The target is an HTH crp-type domain-containing protein from Alphaproteobacteria.

Target sequence: MDQGVLSSLADRFPFVKAMPVDDFRRFTRVLEFPVLARGQTAYELGDACPNYLMCITGRTRVFKTSDAGREMLLYNVEGGGTCVLTTQCLLSRTNFPAESVAESLTVLAAVPARCFYELMESMPAFREFVIADYTRLLSAMFSFVDALAFQTIEQRLAHRLLAEADAALIVRKTHQQLASEIGSVREIVSRHLGNWGCRGWIETTRGEIRILDRAALASRRPDPA

Starting minibinder sequence: MTRKEMFKAMLEIAEPTLQGLDVLIEQGGNHPLAIDLKEELERFKAMYEKMVAILEAEEAAAQ

Predicted starting complex, target first:
Amino acid sequence: MDQGVLSSLADRFPFVKAMPVDDFRRFTRVLEFPVLARGQTAYELGDACPNYLMCITGRTRVFKTSDAGREMLLYNVEGGGTCVLTTQCLLSRTNFPAESVAESLTVLAAVPARCFYELMESMPAFREFVIADYTRLLSAMFSFVDALAFQTIEQRLAHRLLAEADAALIVRKTHQQLASEIGSVREIVSRHLGNWGCRGWIETTRGEIRILDRAALASRRPDPA
Amino acid sequence: MTRKEMFKAMLEIAEPTLQGLDVLIEQGGNHPLAIDLKEELERFKAMYEKMVAILEAEEAAAQ
């Protein structure tokens, strides 16, 4: 077993270095170290997930593709990270729900599925790492996609307010009217307006929105060309 | 992806994710990180379901 790869693994994943010696030997003995070439597909939709994967070096891109062929990035995996959707597949006994491609030469540490289940039962250091890492990465993935799905809503709302404001910097529209005009729902519009109100950028009363800080709203508009 | 496609894709991921969190809760002795995330994900799922329903109703009305 290459001692350089094990040293890199331990540097990237502190829980490995912190293990008791007997646990370290047991954990590292089951590892395989697959390498992905740049552009290599790691997983396709529906693939079985036979390994828990820890990235030592390199980068993979994980994304969903719609029926119409449009892509949405979910996350990247880099050194010190894991592929959260393969962890999900192992925990829920399901197949990979996305696609994964290496963007550079990527070196992984792989725990075979049977060993993964055994270690989750018997090795507290591994179990605690998996729980913490999986929950953190899932939260990050959902937060990223949520921000992406609604990013244009904030930008469109700012643009609409600036375009609609009269000479006194007042917009006379309800939250529901604004939502309809920008392709959103009232609750999301109210959330953004509430946040901007707390920051002092606008002031709302029934039926009116007064712009207090035009420059702040302008910075939320789509990037200029 | 369109916004409807994004919400649908995330709903497809959310269901097995909730199952995986249930496994972690069982194995982790009600680990608070897993419980907290499950509650947050249930709220995300409900919001995404509402958004899909709204978008589909708008498409039907435009027919």

All structures here, and all verdicts on whether a substitution strengthens, weakens or maintains binding, are computed rather than measured.

## Round 1: L21F

Against the target, L21F is predicted to make a worse binder. L21, on the binder's first helix, rests against target Y134. Phenylalanine also reaches target T135 and L138, but binder L37 loses its own contact with L138. The ring may therefore crowd a neighbor more than it fills empty space.

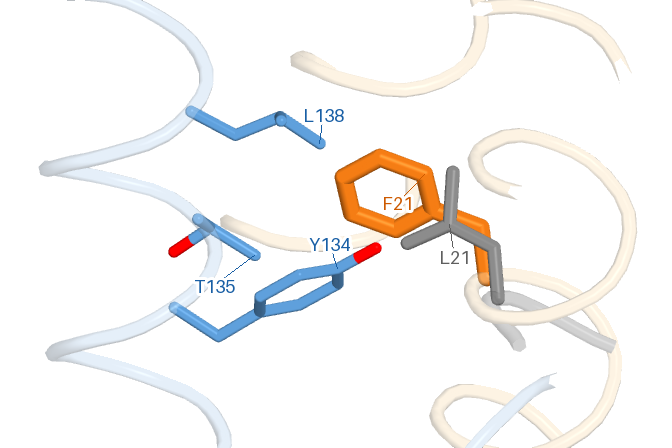
L21F beside target Y134, T135 and L138, with the old side chain gray, the new one orange and target residues blue. Dashes in these pictures mark polar contacts in a single prediction; the text follows the consensus of the predictions, so the two can differ.

## Round 2: M6Y

For the M6Y variant, the predicted affinity declines sharply. Binder M6, early in the first helix, lies against target M72, L148 and A149, whereas the variant cannot be placed reliably. This nonpolar patch probably accommodates a flexible methionine better than a rigid ring with a polar tip.

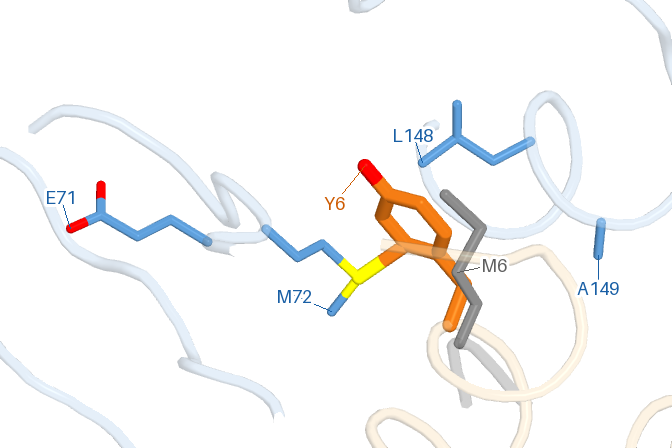
M6Y with target E71, M72, L148 and A149.

## Round 3: I13Y

The calculation for I13Y gives much weaker binding. I13, in the binder's first helix, fits against target K64, L74 and P97. With tyrosine, no dependable arrangement of the complex emerges, which suggests that the site is too small for the ring.

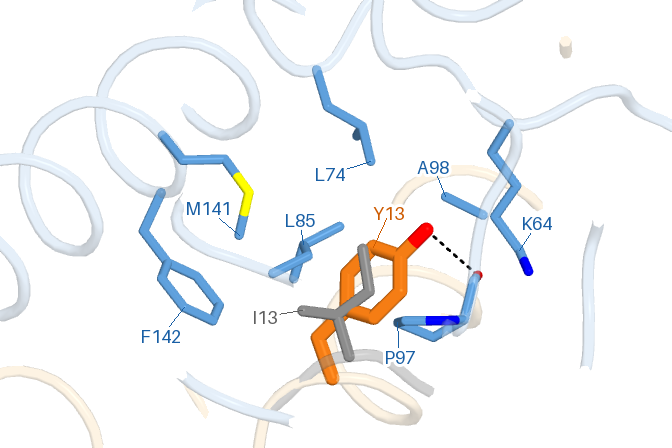
I13Y among target residues including K64, L74, P97 and F142.

## Round 4: I13V

Set against the best design so far, still the starting sequence, I13V shows inferior predicted binding. Valine touches target F142 but gives up K64, L74 and P97. Since larger and smaller replacements both fare worse, the site seems to need a close match in size.

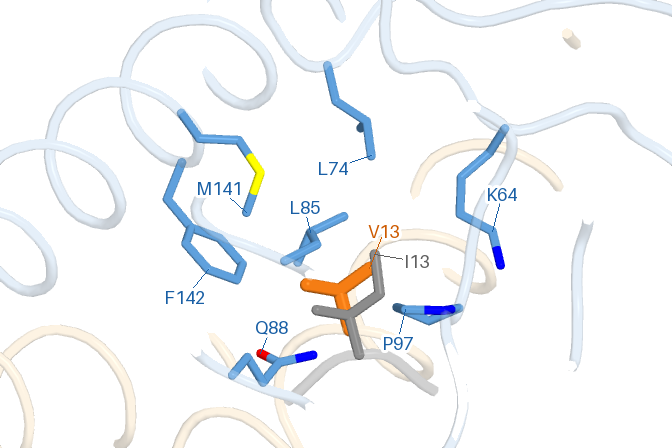
I13V with nearby target residues, including K64, L74, P97 and F142.

## Round 5: A9W

A9W makes for a binder of about the same predicted strength. A9, on the binder's first helix, touches only target K64. Tryptophan extends to target L74, L85 and M141 and hydrogen-bonds to the backbone of P97. Among other shifts, however, binder E5 loses its hydrogen bond to target S66 and its salt bridge with R70. Gains and losses may cancel, and alanine stays.

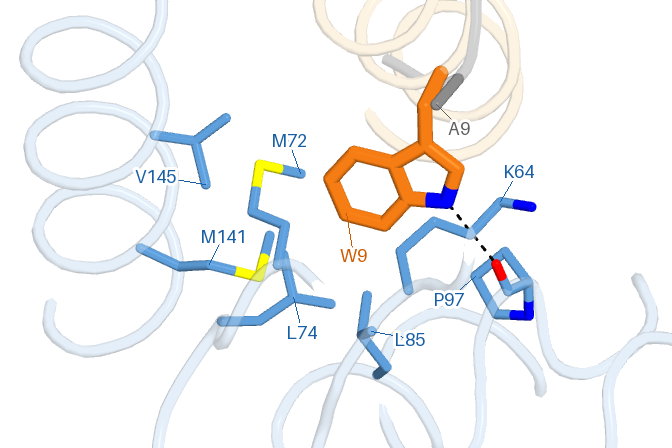
A9W with target residues including K64, L74, L85, P97 and M141.

## Round 6: A9D

For the A9D variant, the computed affinity falls steeply. Alanine's contact with target K64 might suggest an opening for a salt bridge, yet aspartate yields no trustworthy complex. Because tryptophan is tolerated, size is an unlikely cause. The cost of partly burying a charge near nonpolar residues is more plausible.

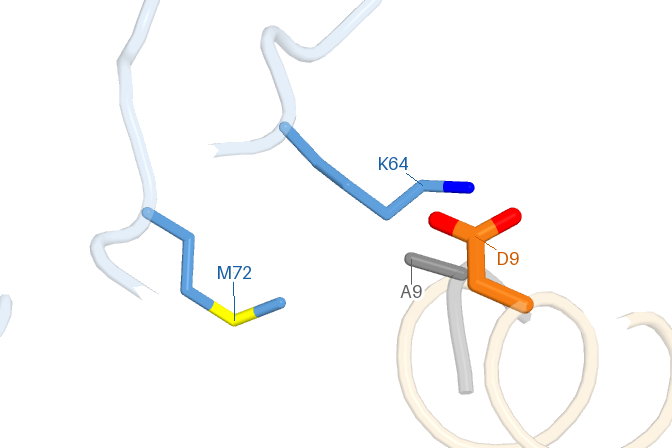
A9D beside target K64 and M72.

## Round 7: Y48V

Modelling Y48V gives far weaker binding to the target. Y48, on the binder's second helix, leans on target F142, and with valine the binder's placement becomes uncertain. Valine is probably too short to replace this aromatic contact, and its branched shape is also less suited to a helix.

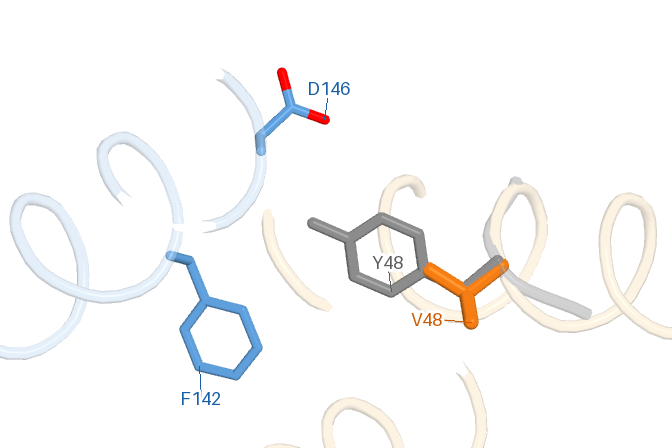
Y48V laid onto the earlier design's pose, with target F142 and D146.

## Round 8: M10W

Compared with the best design so far, M10W is predicted to bind less well. M10, on the binder's first helix, sits among target M72, F142 and V145, while the variant has no convincing bound position. Tryptophan is also hydrophobic, so its bulk and rigidity are the likely difficulty.

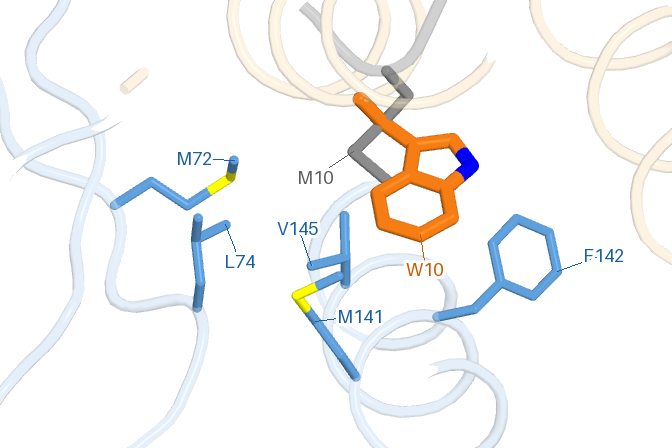
M10W amid target M72, L74, M141, F142 and V145.

## Round 9: E12R

E12R is expected to make a much worse binder. E12, on the binder's first helix, forms a salt bridge with target K64, and the arginine variant cannot be positioned with confidence. Reversing the charge presumably turns attraction into repulsion. The starting sequence remains the best design so far.

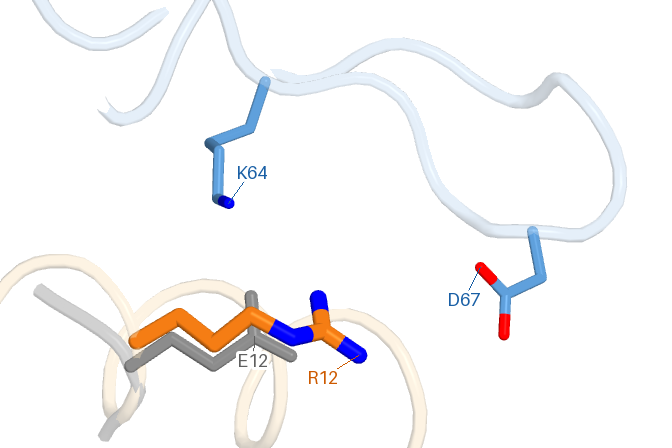
E12R overlaid on the earlier design's pose, with target K64 and D67.

## Round 10: Q27M

For the Q27M variant, the predicted affinity improves greatly. Q27, late in the binder's first helix, only grazes target M120, E121 and R127, whereas methionine settles against M120. Exchanging a loosely engaged amide for a nonpolar contact probably extends the hydrophobic interface. Q27M is carried forward.

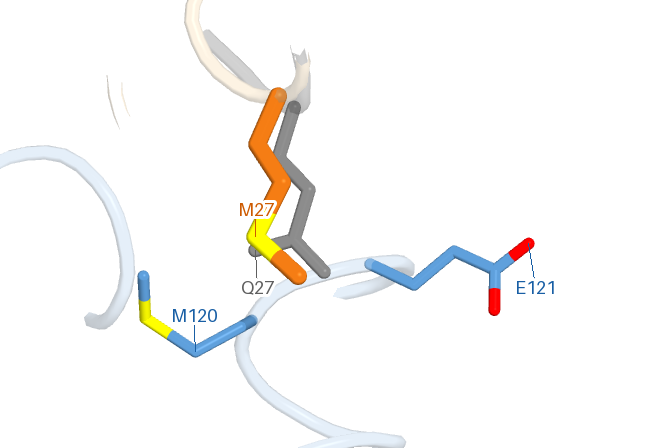
Q27M beside target M120 and E121.

## Round 11: L24R

The computed result for L24R is much weaker binding. L24, on the binder's first helix, nestles among target L91, I131 and Y134. Arginine leaves no reliable model of the complex, probably because this hydrophobic site cannot compensate a buried charge. Leucine stays.

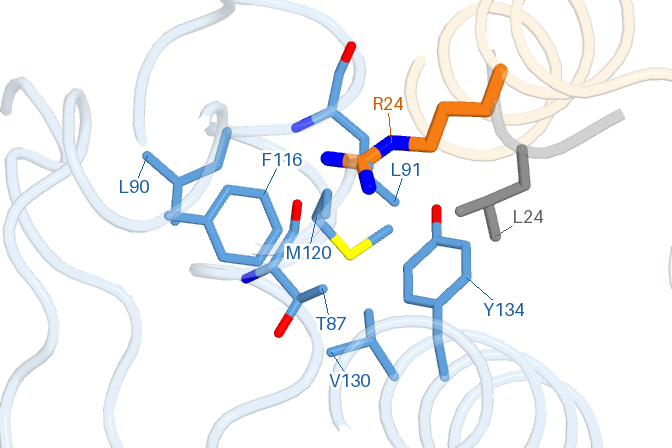
L24R laid onto the earlier design's pose, with target residues including L91, M120 and Y134.

## Round 12: T17R

Set against the best design so far, T17R is far inferior in predicted binding. T17, midway along the binder's first helix, hydrogen-bonds to target Q88 and touches L138. The variant has no well-defined placement, suggesting that a long, charged side chain finds too little room here.

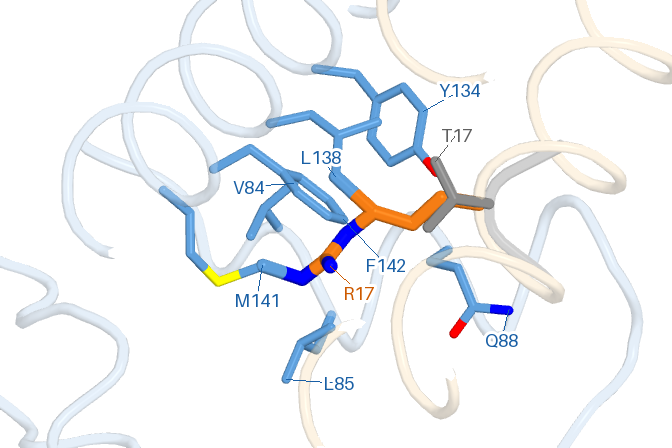
T17R among target residues including Q88, Y134 and L138.

## Round 13: H31W

H31W makes for a worse binder in the prediction. H31, in the loop between the binder's helices, hydrogen-bonds to target E128 and touches I131. Tryptophan keeps only the I131 contact, and binder L33 loses touch with target A132. The larger ring seems to add nothing that repays these losses, and histidine stays.

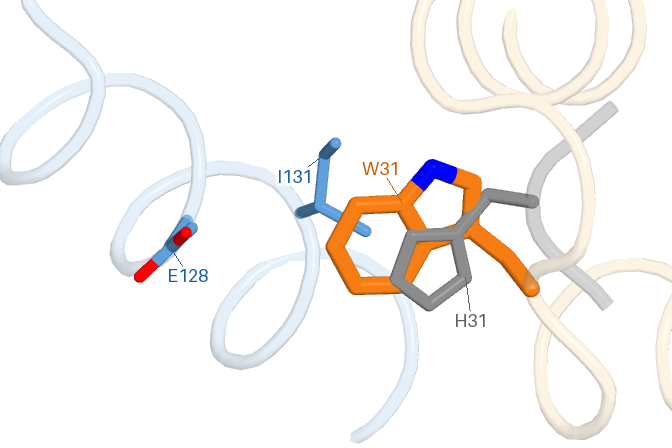
H31W beside target E128 and I131.

## Round 14: L37A

For the L37A variant, the modelled affinity improves. L37, on the binder's second helix, contacts target T135, L138 and S139, of which alanine retains only T135. Elsewhere, binder M10 gains target L74 and M141, and binder R3 hydrogen-bonds to the backbone of target A149. R3 also leaves the like-charged target R156, although it and binder M51 each lose some packing.

The local contacts do not explain the gain, but a smaller residue may let the whole binder sit more comfortably. The best design so far becomes Q27M+L37A.

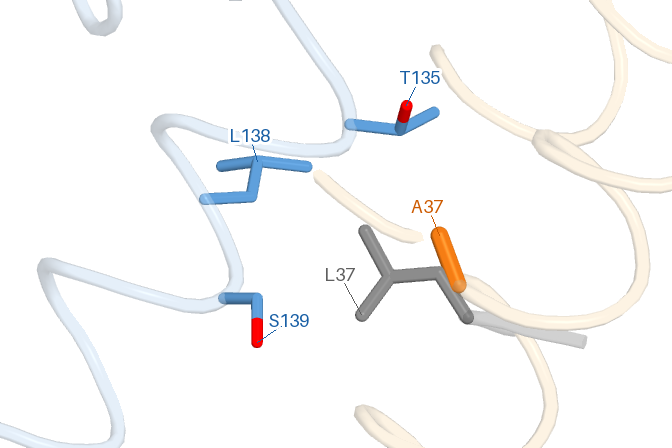
L37A with target T135, L138 and S139.

## Round 15: T17G

The calculation for T17G gives tighter binding. Threonine's side-chain contacts with target Q88 and L138 give way to backbone hydrogen bonds with target Q88 and Y134, and the backbone of binder I13 also bonds to Q88. Although glycine usually destabilizes helices, it may allow a closer approach here, consistent with arginine's poor showing. T17G is carried forward.

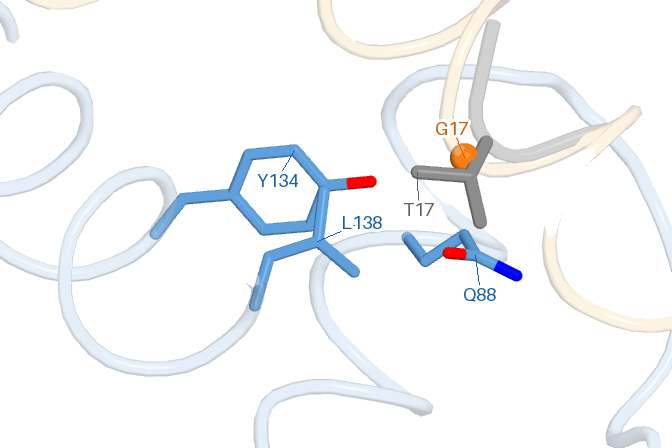
T17G with target Q88, Y134 and L138.

## Round 16: E5D

Compared with the best design so far, E5D is about equal in predicted binding. E5, near the start of the binder's first helix, touches target S66 and forms a salt bridge with R70. The shorter aspartate loses the bridge and only brushes S66, while binder M1 also loses contact with R70. These interactions apparently contribute little, and the substitution is not kept.

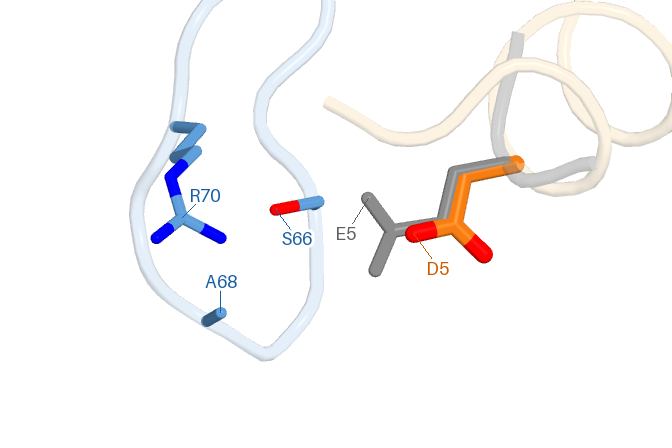
E5D near target S66, A68 and R70.

## What the predictions favor

The best design overall is Q27M+L37A+T17G, which is predicted to bind far better than the starting sequence and has a confidently modelled interface.

Final sequence: MTRKEMFKAMLEIAEPGLQGLDVLIEMGGNHPLAIDAKEELERFKAMYEKMVAILEAEEAAAQ

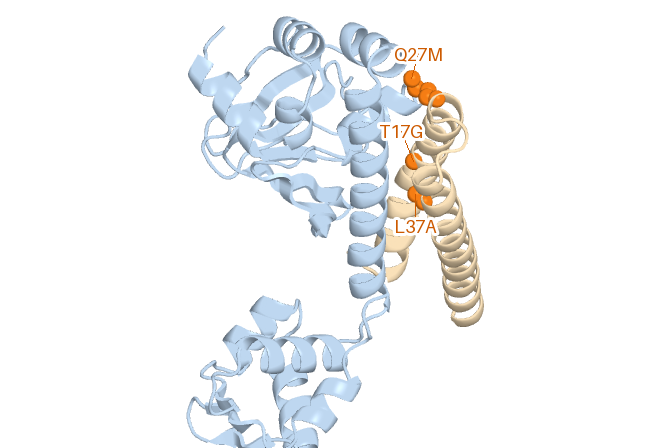
The final complex, with the target pale blue, the binder pale orange and the substitutions Q27M+L37A+T17G as orange spheres.

The predictions favor a binder whose first helix presents well-fitted nonpolar side chains. Flexible methionines at 6 and 10 meet the surface around target M72, isoleucine at 13 fits by target L74 and P97, and leucine at 24 lies against target L91, I131 and Y134. Methionine at 27, which gives the largest single gain, extends this strip to target M120.

Around that strip, the predictions favor glutamate at 12 opposite target K64, a hydrogen-bonding histidine at 31 opposite target E128, and aromatic tyrosine at 48 against target F142. Small residues do best among those tried at 17 and 37, with glycine and alanine respectively.

They disfavor larger aromatic rings at binder positions 6, 10, 13, 21 and 31, shortening to valine at 13 or 48, aspartate at 9, and arginine at 12, 17 or 24. Added contacts at 9 and lost ones at 5 change little, so shape and charge placement appear to matter more to this target than the sheer number of contacts.